User: How does this starting nanobody sit on its target, an MmcQ/YjbR family DNA-binding protein from Devosia sp.?

Nanobody: QVQLQESGGGLVQPGGSLRLSCAASGSISRINLMGWYRQTPGNQRELVATISSFGSIKYADSLKGRFTISRENAENTVYLQMNSLKPEDTAIYYCKYSELRLARSVAIYWGQGTQVTVSS

Target: MSSEPEIDRMLRLCAERGLPAVTIGTSYGRPALKVGPRSFAAVRNPGEMVLHCPLEHKELLMEMAPQLYWQTEHFRGWPGLLVRLDAISDEELGLRLEDAWRFRASRRLQRSFAERRPA

In silico complex, binder last:
Amino acid sequence: MSSEPEIDRMLRLCAERGLPAVTIGTSYGRPALKVGPRSFAAVRNPGEMVLHCPLEHKELLMEMAPQLYWQTEHFRGWPGLLVRLDAISDEELGLRLEDAWRFRASRRLQRSFAERRPA
Amino acid sequence: QVQLQESGGGLVQPGGSLRLSCAASGSISRINLMGWYRQTPGNQRELVATISSFGSIKYADSLKGRFTISRENAENTVYLQMNSLKPEDTAIYYCKYSELRLARSVAIYWGQGTQVTVSS
């Protein structure tokens, strides 16, 4: 059991991956990570993260790891899903946060990041 | 590009067993879903079983208990152990591979298929 607040774990993983322009803010009164004016991840309840992602990714993620990725009826058709923070590894979470950042970041920012991390 | 190599099909008597394998090679994502589908003439491919790189397994309801899917992560190879085979299991069995792609998409690859025939 880590004493690290969940939002700080999420921010640390973004920093470790070099994601620029990430700040902590709020979304619906809950702690959130933002890229510029847009949130891309938020703590919903203890141990639960809302993660923005494309609909096709969300469906495959839930199929691959239903113990980690899920949704309620409220989320159907919305480009995002729920993540169990107390079950997901730092490695997997970092990958998902980078994908969410990419999904929400401006094209200019995405290009800048891609140039620093060529394929 | 992902290439899938299927093997293990053939002719077997009712009640017999077969073990199918599917090896994925090429530019393999560490996070992926692999599985088996089967098809009879005039019908759509139907799910048999899937297994993810996370170890999550799904079976078609009618096949649970007779078929076992497993995975060798280091080799990106999945296996389908088919026991207590029945004539109704006769079909072409296809390996499927799925992974996340940038640009809000998913990549899907299919093998060429391997024939399984169960007859006396």

Model: Its three CDR loops gather around a helical stretch bearing the target's H57, L60 and M64, with each chain numbered sequentially. The binder's L33, L100 and V106 meet target L60, while its I31, S52 and F54 meet target M64. CDR3 makes backbone hydrogen bonds to target H57. All structures and binding effects described here are computed predictions rather than measurements.

User: Taking that design as the incumbent, does a binder mutant with L to F at both positions 33 and 100 retain less affinity?

Model: Yes, it is predicted to retain far less. Binder L33 lies against target L60, E63 and M64, and binder L100 against target H57, L60 and L61. The mutant has no reliable placement. Rigid rings may crowd this helix, though either mutation could be responsible.

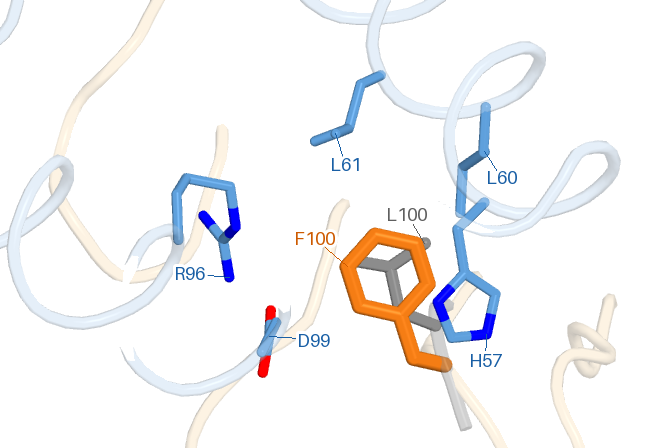
L to F at position 100, with the old side chain gray, the new one orange, and target residues including H57, L60 and L61 blue. The close-ups each come from a single predicted structure, whose polar contacts are dashed; some don't hold up in repeat predictions, and the text doesn't count them.

User: Does R to W at position 104 leave the target bound more firmly?

Model: No, much less firmly in the prediction. Arginine rests on target P54 and F103. Tryptophan keeps P54 but trades F103 for C53, H57, L61 and D99, and the binder shifts. Despite new contacts elsewhere, its L33 and S98 leave target L60, and its F54 leaves target M64. Accommodating the large ring seems to cost central packing.

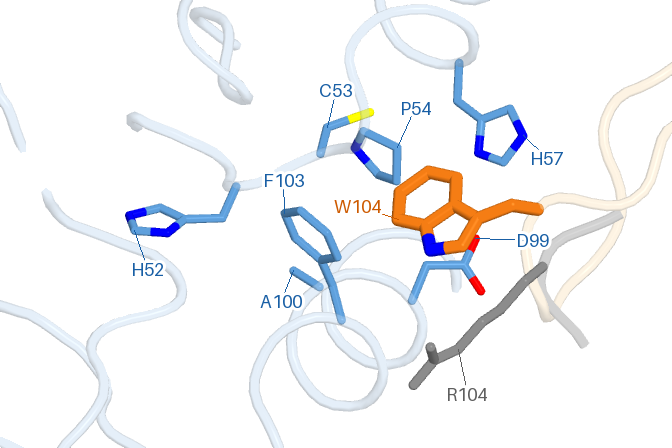
R to W at position 104 near target P54, H57 and D99, with the old binder laid onto the new pose.

User: Characterise the effect of V to F at position 106.

Model: Unfavourable: predicted binding suffers greatly. Valine sits against target E56 and L60, whereas the mutant cannot be placed with confidence. The space may be too tight for a ring.

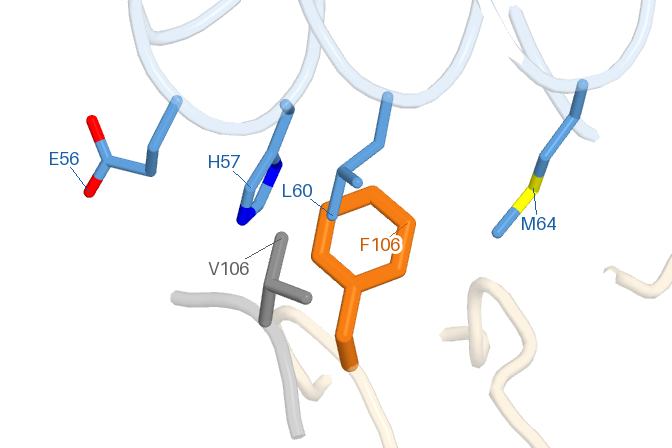
V to F at position 106, near target E56, H57 and L60.

User: Determine whether binding rises after R to N at position 30.

Model: No, predicted binding stays about flat, so arginine remains. Its salt bridge to target E91 disappears and asparagine finds no lasting partner, suggesting that this bridge adds little here.

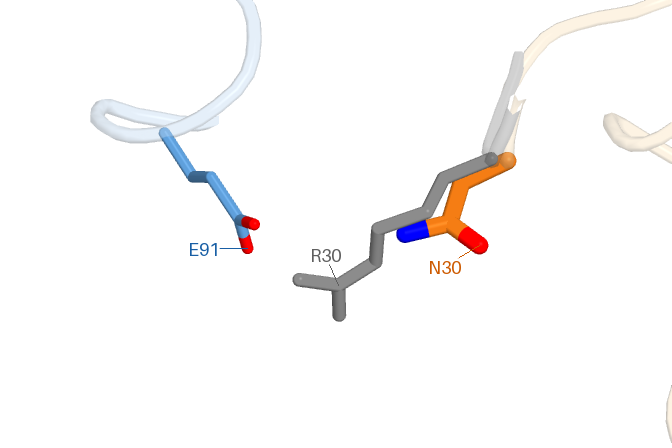
R to N at position 30, with target E91.

User: How would F to D at position 54, with R to K at position 104, change engagement?

Model: The pair sharply weakens modelled engagement. Binder F54 nestles among target M64, A65, L68 and E92, and binder R104 touches target P54 and F103. No dependable pose emerges afterwards. Putting a charge in a largely hydrophobic patch is the likelier cause, but the lysine's effect is not separated.

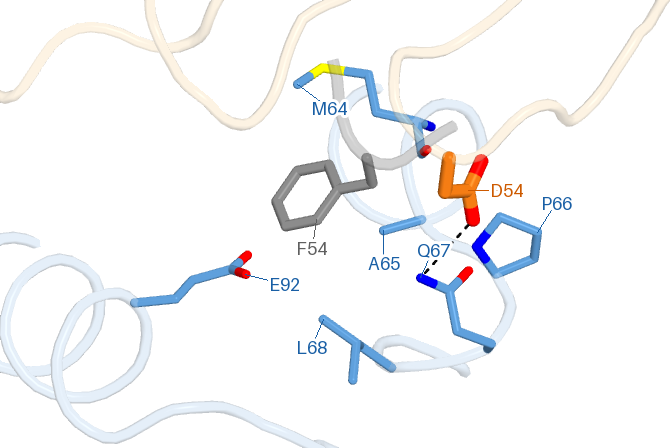
F to D at position 54, near target M64, A65, L68 and E92.

User: Does the mutant with L to D at position 33 and S to N at position 105 retain less affinity?

Model: Yes, its computed affinity is far lower. In the incumbent, L33 covers target L60 and M64, and the backbone of binder S105 bonds to target H57. The mutant's placement is uncertain. Burying aspartate against nonpolar residues is probably costly, though asparagine may contribute.

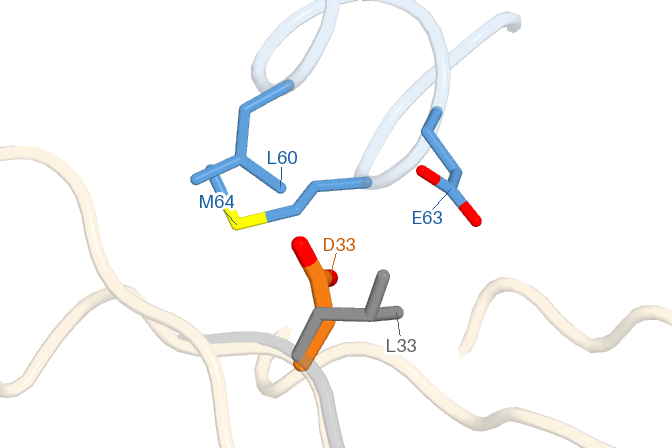
L to D at position 33 near target L60, E63 and M64, with the mutant laid onto the earlier pose.

User: Is the target held more firmly after S to D at position 52?

Model: No, the predicted hold is much looser. Serine touches target M64 and hydrogen-bonds to its backbone, while aspartate yields no trustworthy pose. A larger, charged group that cannot donate a hydrogen bond may be unsuited to such close quarters.

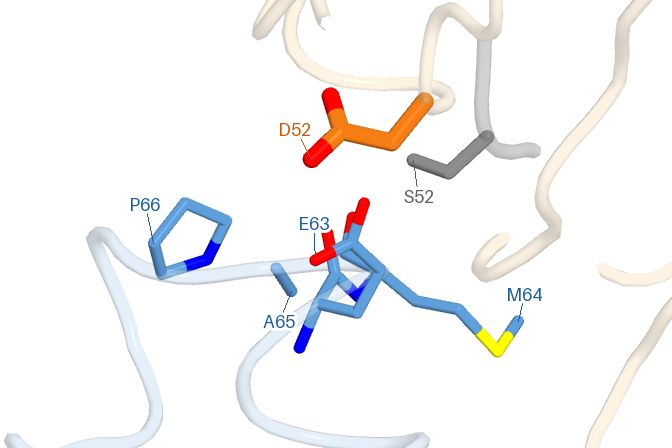
S to D at position 52, near target E63, M64 and A65.

User: Characterise the effect of V to W at position 106.

Model: Unfavourable: modelled binding suffers heavily. Valine's fit against target E56 and L60 gives way to an unresolved arrangement. As with phenylalanine, excess bulk is a plausible reason.

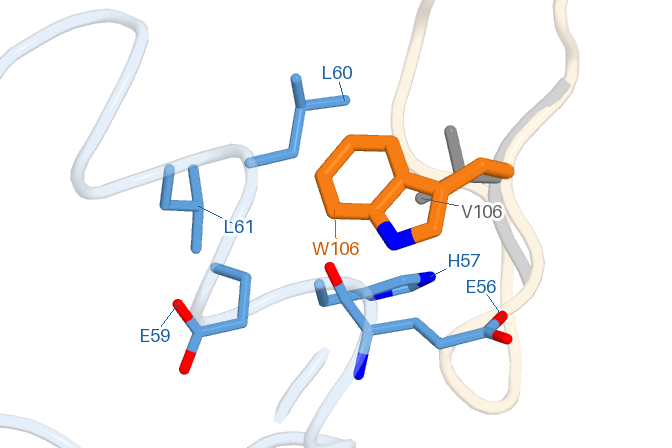
V to W at position 106 near target E56 and L60, with the mutant laid onto the earlier pose.

User: Determine whether binding rises after S to R at position 98 and R to E at position 104.

Model: Yes, predicted binding rises, and this mutant becomes the incumbent. Arginine keeps serine's contact with target L60 and adds a salt bridge to target E63. Glutamate at 104 rests on target P54 and F103, as its predecessor does. The new bridge is an appealing explanation, but neither mutation is tested alone.

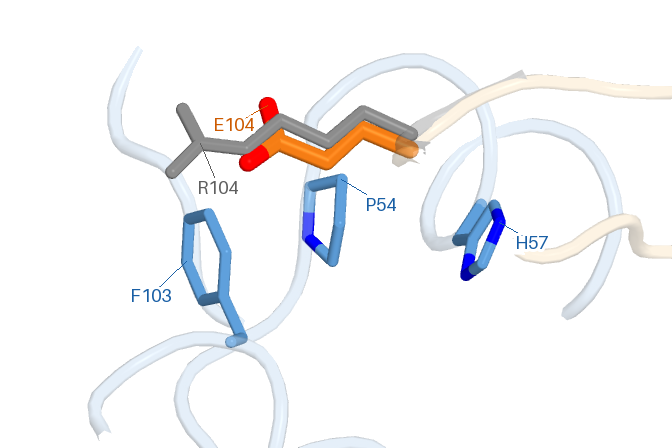
R to E at position 104, near target P54, H57 and F103.

User: How would I to D at position 31 change engagement?

Model: It strengthens predicted engagement and joins the incumbent. Like isoleucine, aspartate touches target M64, but it also forms a salt bridge with target R96. That attraction apparently outweighs repulsion from the target's nearby E92.

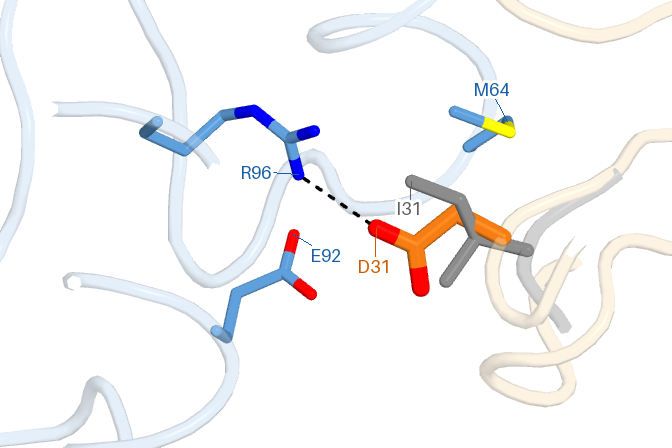
I to D at position 31, near target M64, E92 and R96.

User: Does the mutant with D to F at position 31 retain less affinity than this incumbent?

Model: Yes, it is expected to retain less. The ring lies on target E92 and L95, giving up aspartate's contact with M64 and bridge to R96. Binder R30 also loses a bridge it makes to target E92 in the incumbent. Charge pairing appears more useful here than nonpolar bulk.

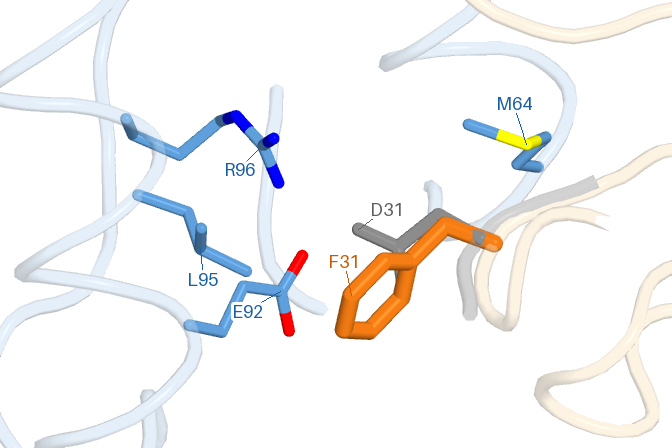
D to F at position 31, near target E92, L95 and R96.

User: Does A to G at position 103 leave the target bound more firmly?

Model: No, about as firmly in the prediction, so alanine stays. It has no persistent contact, whereas glycine's backbone bonds to target H57, and that of binder V106 now bonds to target E56. These extra bonds do not explain the flat result.

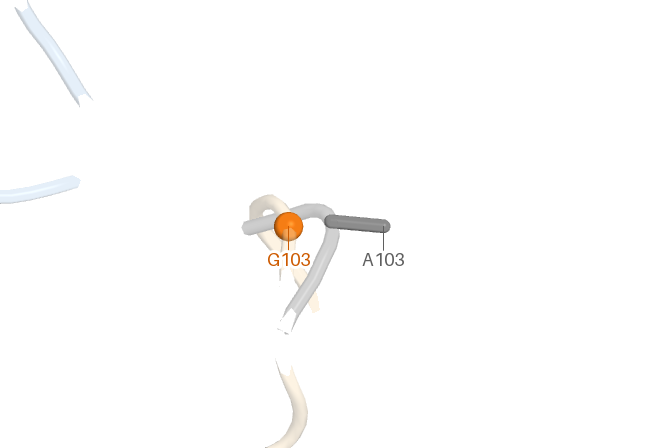
A to G at position 103, with no target residue close enough to draw.

User: Characterise the effect of F to R at position 54.

Model: Unfavourable: computed binding drops steeply. Arginine keeps contact with target A65 and bridges to E92, but abandons the ring's packing on M64 and L68 and approaches the target's positive R96. The bridges from binder R30 to target E92 and from binder D31 to target R96 both vanish. One new charge pair seems poor compensation.

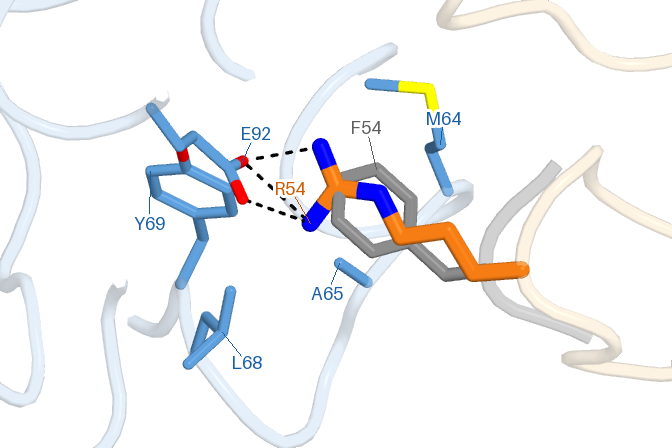
F to R at position 54, near target M64, A65, L68 and E92.

User: Determine whether binding rises after F to Y at position 54 and S to P at position 105.

Model: No, it is predicted to fall a long way. Tyrosine keeps the ring's contacts and adds a hydrogen bond to target E92. Proline, which has no backbone NH, loses serine's bond to target H57 and only grazes E56. Binder V106 gains contacts, but binder R30 loses its bridge to target E92, and binder E104 leaves target F103. Either mutation could account for the fall.

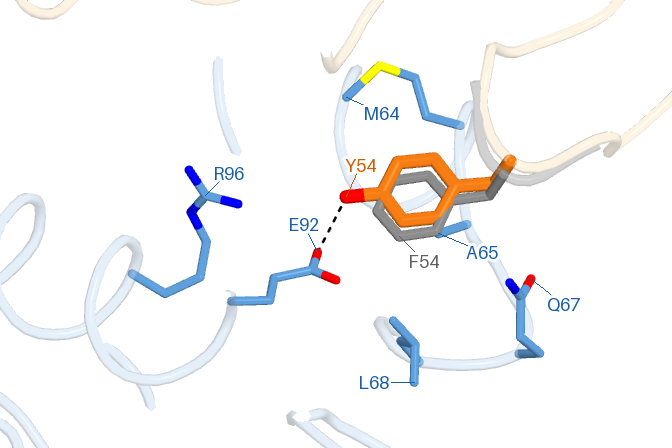
F to Y at position 54, near target M64, L68 and E92.

User: How would D to F at position 31, with S to P at position 105, change engagement?

Model: They weaken modelled engagement. Phenylalanine meets target M64, E92 and L95 but cannot bridge to R96, and proline merely brushes target E56 and H57, without serine's hydrogen bond. CDR3 gains contacts with target D99 and R102, while the other loops lose some. Phenylalanine alone already does worse, so proline's share is unclear.

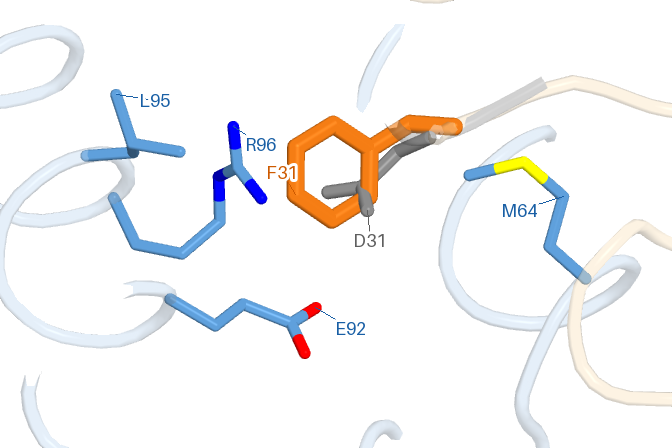
D to F at position 31, near target M64, E92, L95 and R96.

User: Does the mutant with F to Y at position 54 and V to Q at position 106 retain less affinity?

Model: Yes, far less by prediction. Tyrosine bonds to target E92 but loses L68. Glutamine keeps target L60 and replaces valine's packing on E56 with a bond to that residue's backbone. Binder L33 and E104 lose target M64 and F103, respectively. Both tyrosine mutants fare badly, which casts suspicion on the added hydroxyl without isolating it.

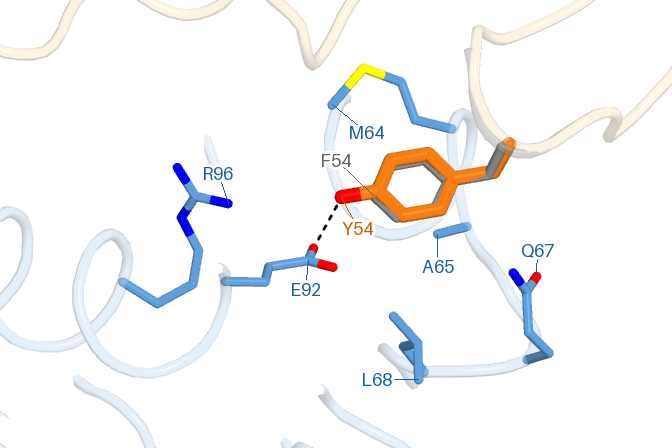
F to Y at position 54, near target A65, L68 and E92.

User: Is the target bound more firmly with E to Q at position 104?

Model: No, the predicted hold is about the same, and glutamate stays. Both side chains lie against target P54 and F103, so a negative charge here seems unnecessary.

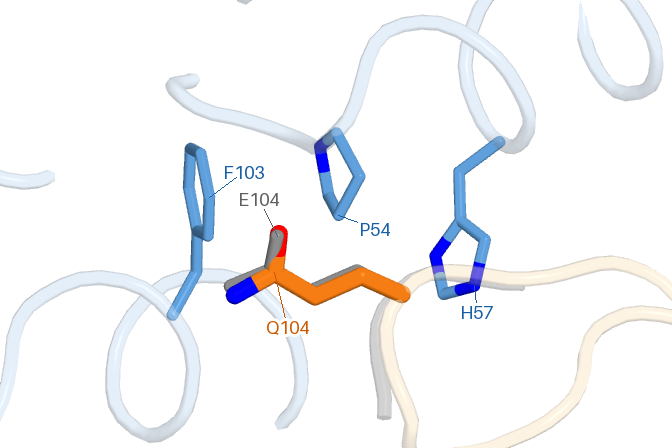
E to Q at position 104, near target P54, H57 and F103.

User: Which design is best overall?

Model: The incumbent, carrying I to D at position 31, S to R at position 98 and R to E at position 104. It is predicted to bind better than the start, with a confidently modelled interface.

Its sequence: QVQLQESGGGLVQPGGSLRLSCAASGSISRDNLMGWYRQTPGNQRELVATISSFGSIKYADSLKGRFTISRENAENTVYLQMNSLKPEDTAIYYCKYRELRLAESVAIYWGQGTQVTVSS

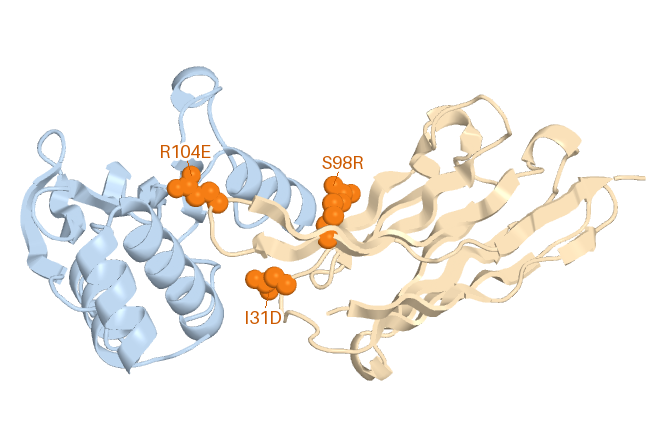
The final complex, with the target pale blue, the binder pale orange and the side chains that differ from the start as orange spheres.

User: What does this target want from a binder?

Model: The predictions favour a snug, mostly nonpolar cover for target L60 and M64 and their neighbours: leucines at binder positions 33 and 100, phenylalanine at 54 and compact valine at 106. Small serine at 52 bonds to the target's backbone, while the binder's backbone at 101 and 105 bonds to target H57. Around this core they favour complementary charges, with aspartate at 31 facing target R96 and, less certainly, arginine at 98 facing target E63. Position 104 accepts glutamate or glutamine.

They disfavour aromatic rings at 106, tryptophan at 104, aspartate at 52, arginine at 54 and phenylalanine in place of aspartate at 31. Paired mutations also suggest caution with replacing either leucine, with aspartate or tyrosine at 54, and with proline at 105. New contacts appear worthwhile only when the central packing survives.